Designing a minibinder against the FMN reductase RutF

The target is FMN reductase (NADH) RutF from Acetobacteraceae.

Target sequence: MQPDDIVVDEQTFVPAELFREAMSRLGAPVTVVATDGPAGRQGLTVSAITSVSDTPPTVLVCLNRSNRSHEAFRRNGVVGISILGRGHDDVAGVFASSRRTPEEKFASGVWRVGKTGAPLLDDAAVTLDCVIEDIRTSGTHDVLFCAVRDIVISDAVAAGLAWCGRTFHHLPFAPLAASLKVENTV

Starting binder sequence: MERFKKDGYTIDVYKKEPDKKGDYVYLYEVINPKGEYLQDDIFDYEDYPAEMSLEEVLDDYLKHNQ

Backbone model:
Amino acid sequence: MQPDDIVVDEQTFVPAELFREAMSRLGAPVTVVATDGPAGRQGLTVSAITSVSDTPPTVLVCLNRSNRSHEAFRRNGVVGISILGRGHDDVAGVFASSRRTPEEKFASGVWRVGKTGAPLLDDAAVTLDCVIEDIRTSGTHDVLFCAVRDIVISDAVAAGLAWCGRTFHHLPFAPLAASLKVENTV
Amino acid sequence: MERFKKDGYTIDVYKKEPDKKGDYVYLYEVINPKGEYLQDDIFDYEDYPAEMSLEEVLDDYLKHNQ
């Protein structure tokens, strides 16, 4: 089973402050993750997201269990992921608020309902409409494994929104490949 | 960065900036008595109609995030 001789001394862990400083330099996309369903509509700004697999298409999102919305994701079982871009700094700030109600948050931006029922920001750089296939708790966070059921990519958003060094950055996208664009433009 | 501690909680405020309407926008982190950060990688952005002390921002956070 586990080797019983391995003792992890708590003094061998790096301090959390040092860890967060290091992670602040990683550079991460800024997203709004949102859910709706039996537990109601919730949303929050998240940068702890990465792809897991393209076959099947899967992303993960890490949510702090102390966030008042985490239980709604568990109960609803769906997550809409809106990848933010240039023009969304204000939306990112609103959904990062710890005191705004869901009604106040979703009044910022225009939101559509995805195939899963999850809310998706209509003018986001990318929307991922997901079902949550697995949740794993690790320390203070839940890791949500999200199967991507639908994708919309905007060709009107020219730069992604990133979080690095405790501030926002705008990073230009390469042009969307013609094979992925909507046909029959006028 | 400014730091304030109360009842074992810590708040670190990295920025306080007025917006176009004169509200005060705070960028901050809250740490519980166990040393755990209560937000993810994105800090709370809060706007208030008046300037707040660090204690007032911490108290407001805890009031809304029990």

All structures and binding outcomes here are computed predictions, not measurements.

Round 1 tries Q39W, at a binder loop residue that only grazes target R20 and N64. The binder with Q39W is predicted to be a comparable hit to the starting design, which remains the template, the best design so far. Tryptophan settles against target N67 and A96, but contacts with target A16 and R68 disappear elsewhere, perhaps cancelling the gain.

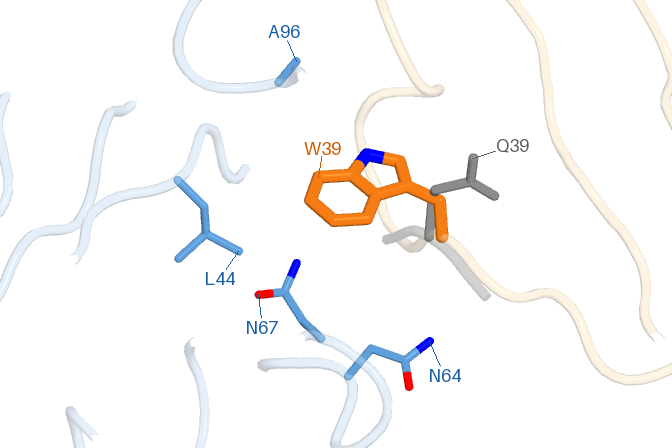
Q39W, with the old side chain in gray, the new one in orange, and target L44, N64, N67 and A96 in blue. Throughout, dashed lines are the polar contacts of just the one model drawn; the description keeps to bonds found in a majority of the models.

Round 2 makes D47R, replacing an aspartate that forms a salt bridge with target R100 and a backbone hydrogen bond to target R99. The substitution appears to have no effect on predicted binding and is not kept. Arginine puts a like charge beside R100 while the backbone bond survives, suggesting that the salt bridge adds little.

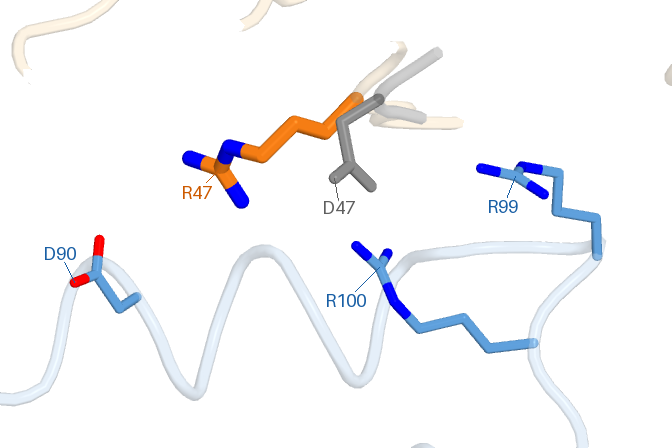
D47R beside target D90, R99 and R100.

Round 3 combines Y14F+Y37F+L38V+E46L. On the target, the old residues respectively touch R166; A16, E17, R20 and N64; S66; and the S97 to R99 loop. This form is predicted to grip less tightly and is dropped. The new residues cannot be placed reliably, so contacts offer no explanation.

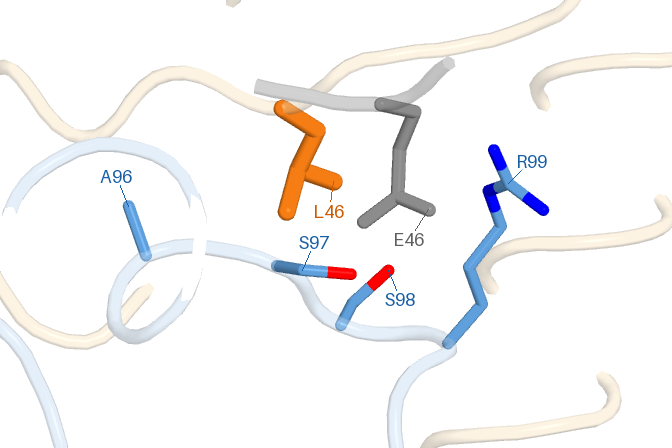
E46L beside target A96, S97, S98 and R99.

Round 4 tries Y14W+K16D+F43Y+H64F. Binder Y14 rests on target R166, F43 on target W163 and R166, and H64 meets target R68 and R99, while K16 has no stable partner. The result is a weaker predicted hit, so the template stands. The modelled arrangement is again too uncertain to interpret.

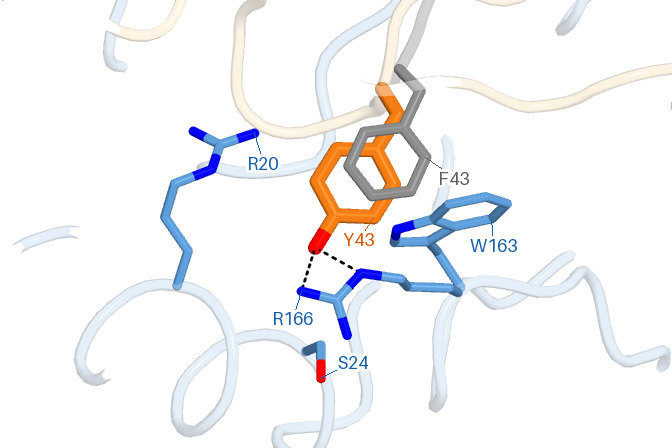
F43Y beside target R20, S24, W163 and R166.

Round 5 makes D12I, at a position in the binder's second strand with no lasting target contact. It appears to improve predicted binding and enters the template. Isoleucine makes no lasting contact either, so the interface does not explain the gain. One possibility is that this branched residue suits the strand better.

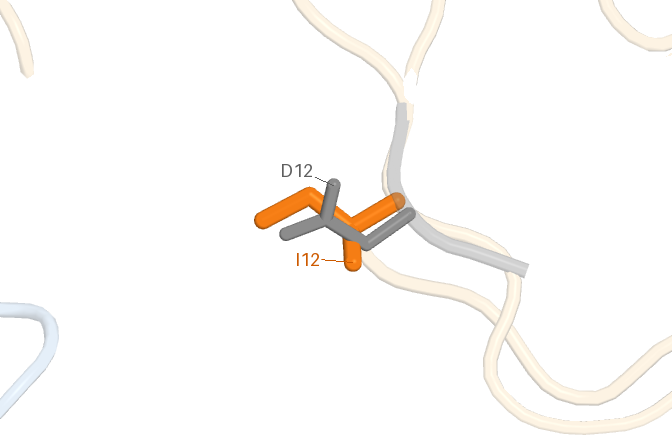
D12I, with no target residue close enough to draw.

Round 6 pairs M1H+E36A. Binder M1 brushes target E17, and E36 lies against target T140. This form is expected to grip less tightly and is discarded. Histidine finds no steady partner and alanine hardly reaches T140. Lost packing may be the cost, though new contacts form elsewhere and neither substitution is tested alone.

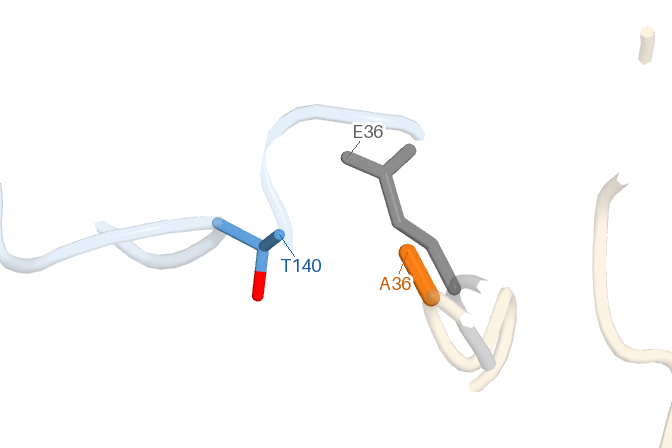
E36A beside target T140.

Round 7 tries D44S, where the aspartate hydrogen bonds to target S98. This binder is a comparable predicted hit, leaving the template unchanged. Serine only skims target A96 and S98, so the aspartate's bond seems dispensable.

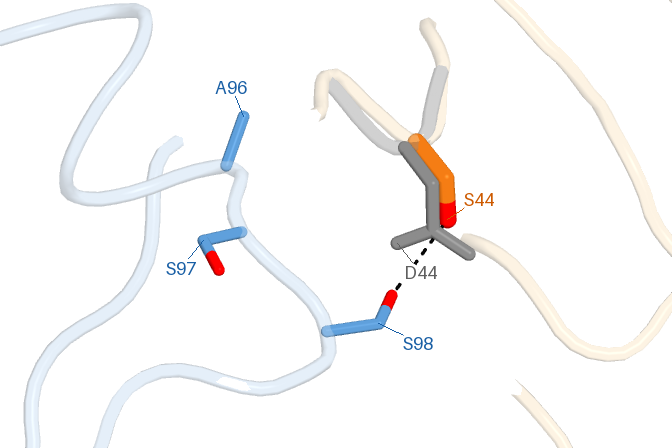
D44S beside target A96, S97 and S98.

Round 8 combines Q39T+D44S+Y45L+E46D. In the template, Q39 bonds through its backbone to target N64. Along the binder's fourth strand, D44 meets target S98, Y45 meets target G93 and A96, and E46 spans target S97 to R99. The set appears to improve predicted binding and becomes the template.

Binder S44 and L45 preserve their predecessors' contacts, while T39 touches only lightly. D46 stays on the target loop without the former salt bridge to R99, and binder N65 gains a hydrogen bond to target R68. Smaller side chains may fit this loop better, but no single substitution can take the credit.

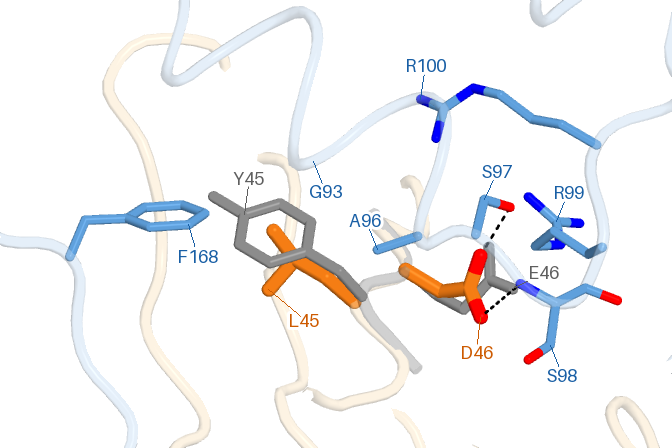
Y45L+E46D beside target G93, A96 to R100, and F168.

Round 9 tries Y14W+Y37H+S44E+N65Q. On the target, the old residues respectively contact R166; A16, R20 and N64; S98; and R68 and S98. This form is predicted to grip less tightly and is set aside. Binder W14 and E44 keep the same partners, but H37 gives up target A16 and Q65 keeps only glancing contacts. Those losses may outweigh the new bonds, including one from H37 to target R20.

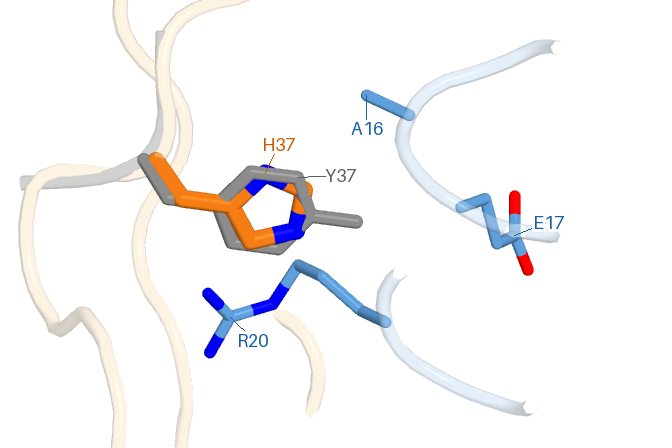
Y37H beside target A16, E17 and R20.

Round 10 makes Y14M+L38N+L45R+Y48K, replacing residues whose respective target partners are R166; S66; G93 and A96; and R99. This binder is a weaker predicted hit and is not kept. M14 lets go of target R166, N38 loses the backbone bond to target S66, and K48 brings positive charge near target R99. Any of these could hurt, while binder R45 retains the leucine's contacts.

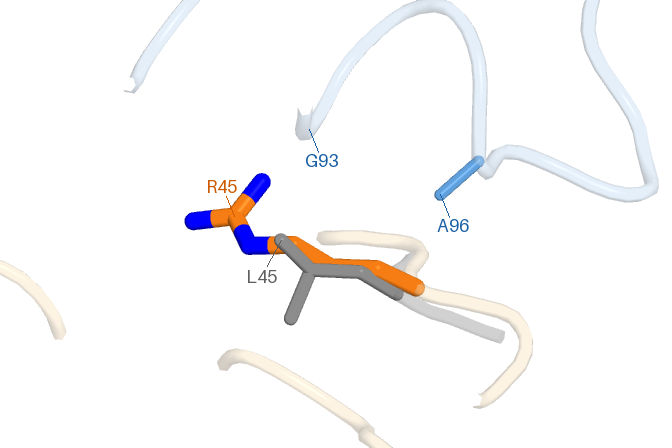
L45R beside target G93 and A96.

Round 11 pairs I42L+F43G in the binder's loop. I42 sits against target V30, T45, S47 and W163, and F43 against target A96, W163 and F168. The pair appears to improve predicted binding and is carried forward. L42 nestles against target T45, V46, S47 and W163. Glycine touches little, but binder L45 now leans on target A96 and F168. Removing the ring may let the loop relax while a neighbor takes over some of its packing, although the two substitutions cannot be separated.

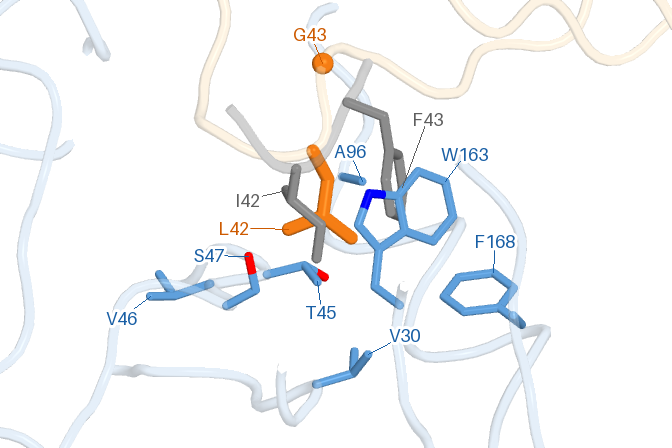
I42L+F43G beside target V30, T45, V46, S47, A96, W163 and F168.

Round 12 tries E29D, shortening a side chain on the binder's third strand that forms a salt bridge with target R20. The E29D form is predicted to grip more tightly and becomes the template. The bridge persists, binder T39 gains a backbone bond to R20, and binder D41 switches from target S47 to H141. The shorter acid may hold the arginine where the binder's loop can also engage it.

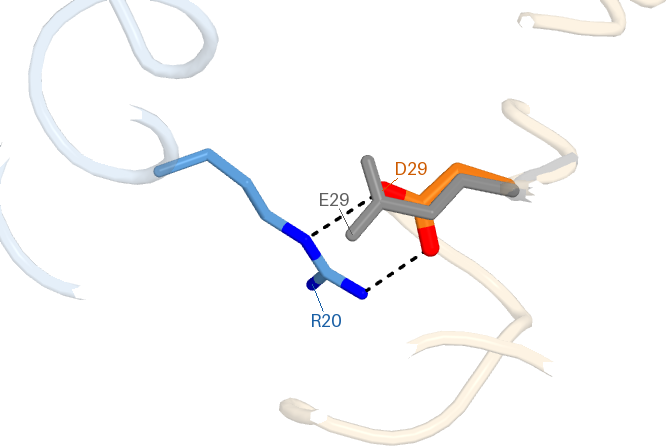
E29D beside target R20.

Round 13 makes Y37K. The tyrosine lies across target A16 and R20, with its backbone bonded to target N64. The binder with Y37K is a weaker predicted hit, so tyrosine stays. Lysine keeps R20 and N64 but loses A16, and R20 loses its bonds to binder D29, T39 and D40. A positive charge here plausibly unsettles the network around that arginine.

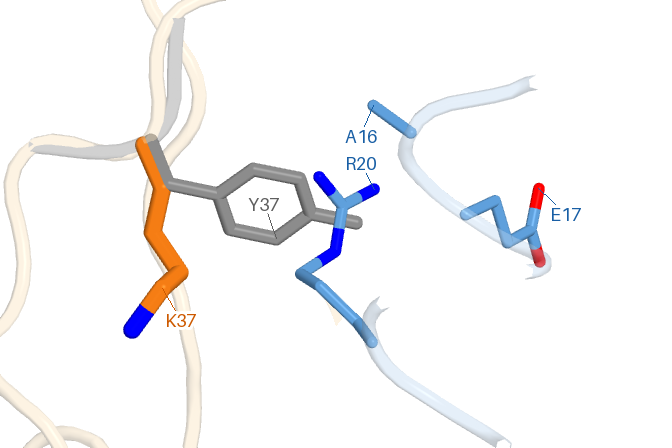
Y37K beside target A16, E17 and R20.

Round 14 tries Y37S+D40N, changing the same tyrosine and an aspartate that hydrogen bonds to target R20 and N67. The pair appears to impair predicted binding and is dropped. Serine retains only the backbone bond to target N64, and N40 bonds to the backbone of target T45 instead. Reduced contact with R20 is a likely cause, and either substitution could contribute.

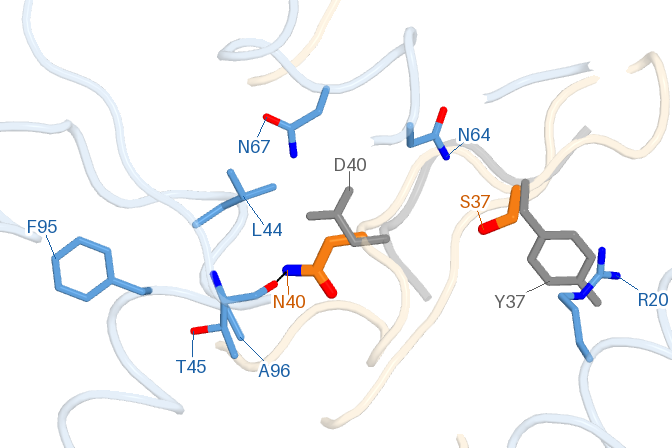
Y37S+D40N beside target R20, T45, N64 and N67.

Round 15 makes L38P, where leucine rests on target S66 and hydrogen bonds to it through the backbone. This form is predicted to grip far less tightly, and the template stands. Proline merely brushes target N64 and S66, and the bond is gone. Its ring restricts the backbone and leaves no amide hydrogen to donate, either of which could explain the loss.

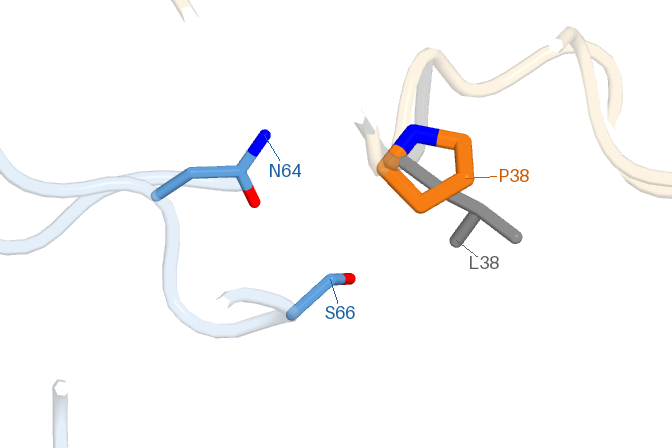
L38P beside target N64 and S66.

Round 16 pairs Y14Q+D46N. Binder Y14 leans on target R166, and D46 engages target S97 to R99. This binder is a far weaker predicted hit and is discarded. Both new residues keep those partners and even add hydrogen bonds, so their own contacts do not explain the drop. Removing negative charge beside target R99 may matter, as may bonds lost elsewhere to target N64, N67 and H141.

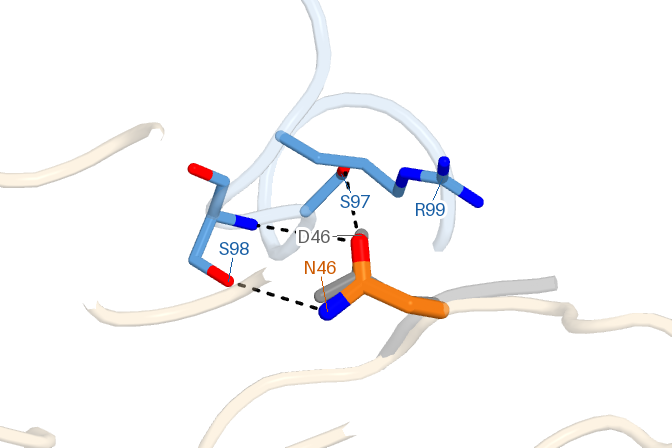
D46N beside target S97, S98 and R99.

Round 17 combines T39Q+S44E+L45Y+D46E. On the target, the old residues respectively contact R20 and N64; S98; G93 and A96; and S97 to R99. The set appears to impair predicted binding severely and is not kept. Binder E44 and Y45 add contacts, but E46 loses the bond to the backbone of target S98, and the binder's loop loses target T45, N67 and H141. Every new side chain is larger, so crowding may shift the fit.

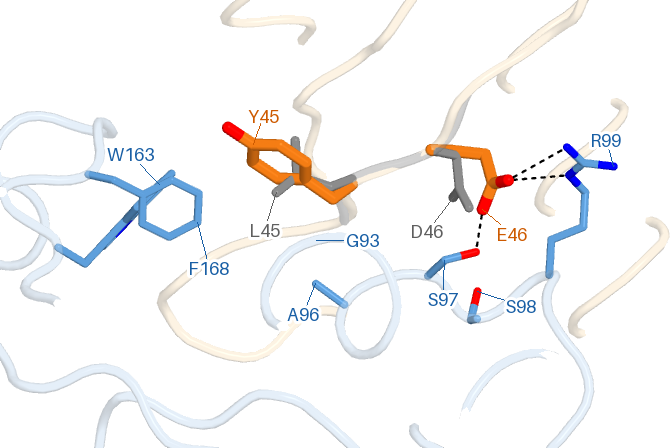
L45Y+D46E beside target G93, A96 to R99, W163 and F168.

The best design overall is the template from round 12, carrying D12I+E29D+Q39T+I42L+F43G+D44S+Y45L+E46D. It is predicted to bind far better than the start, with a confidently modelled interface.

Final binder sequence: MERFKKDGYTIIVYKKEPDKKGDYVYLYDVINPKGEYLTDDLGSLDDYPAEMSLEEVLDDYLKHNQ

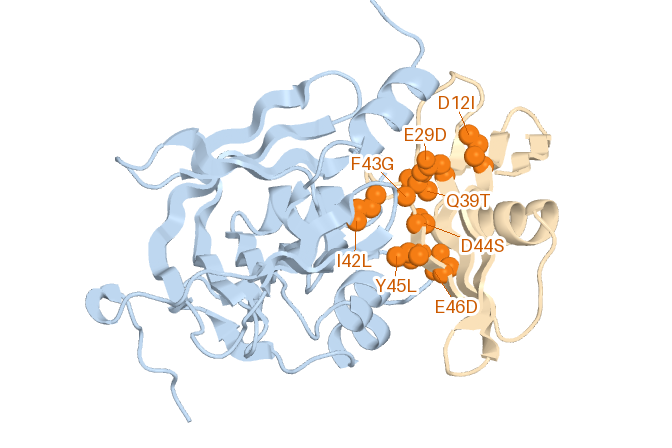
The final complex, with the target in pale blue, the binder in pale orange, and side chains that differ from the start as orange spheres.

The predictions favor a binder that surrounds target R20, with a short acid at position 29, tyrosine at 37, and backbone bonds from 39 and 40. They favor leucine at 38, with its backbone bonded to target S66, and leucine at 42 against target T45 to S47 and W163, paired with glycine at 43. Along target G93 to R99, the preferred binder set is compact: serine at 44, leucine at 45 and aspartate at 46, adopted together with threonine at 39. The best design also keeps Y14 on target R166 and N65 on target R68 and S98, though these were only changed in combinations. Isoleucine is favored at 12 despite having no steady target contact, and position 47 tolerates either charge.

The predictions argue against proline at binder position 38 and lysine at 37. On the less direct evidence of combined substitutions, they also argue against enlarging 39 and 44 to 46 together, neutralizing 46, or placing lysine at 48 beside target R99.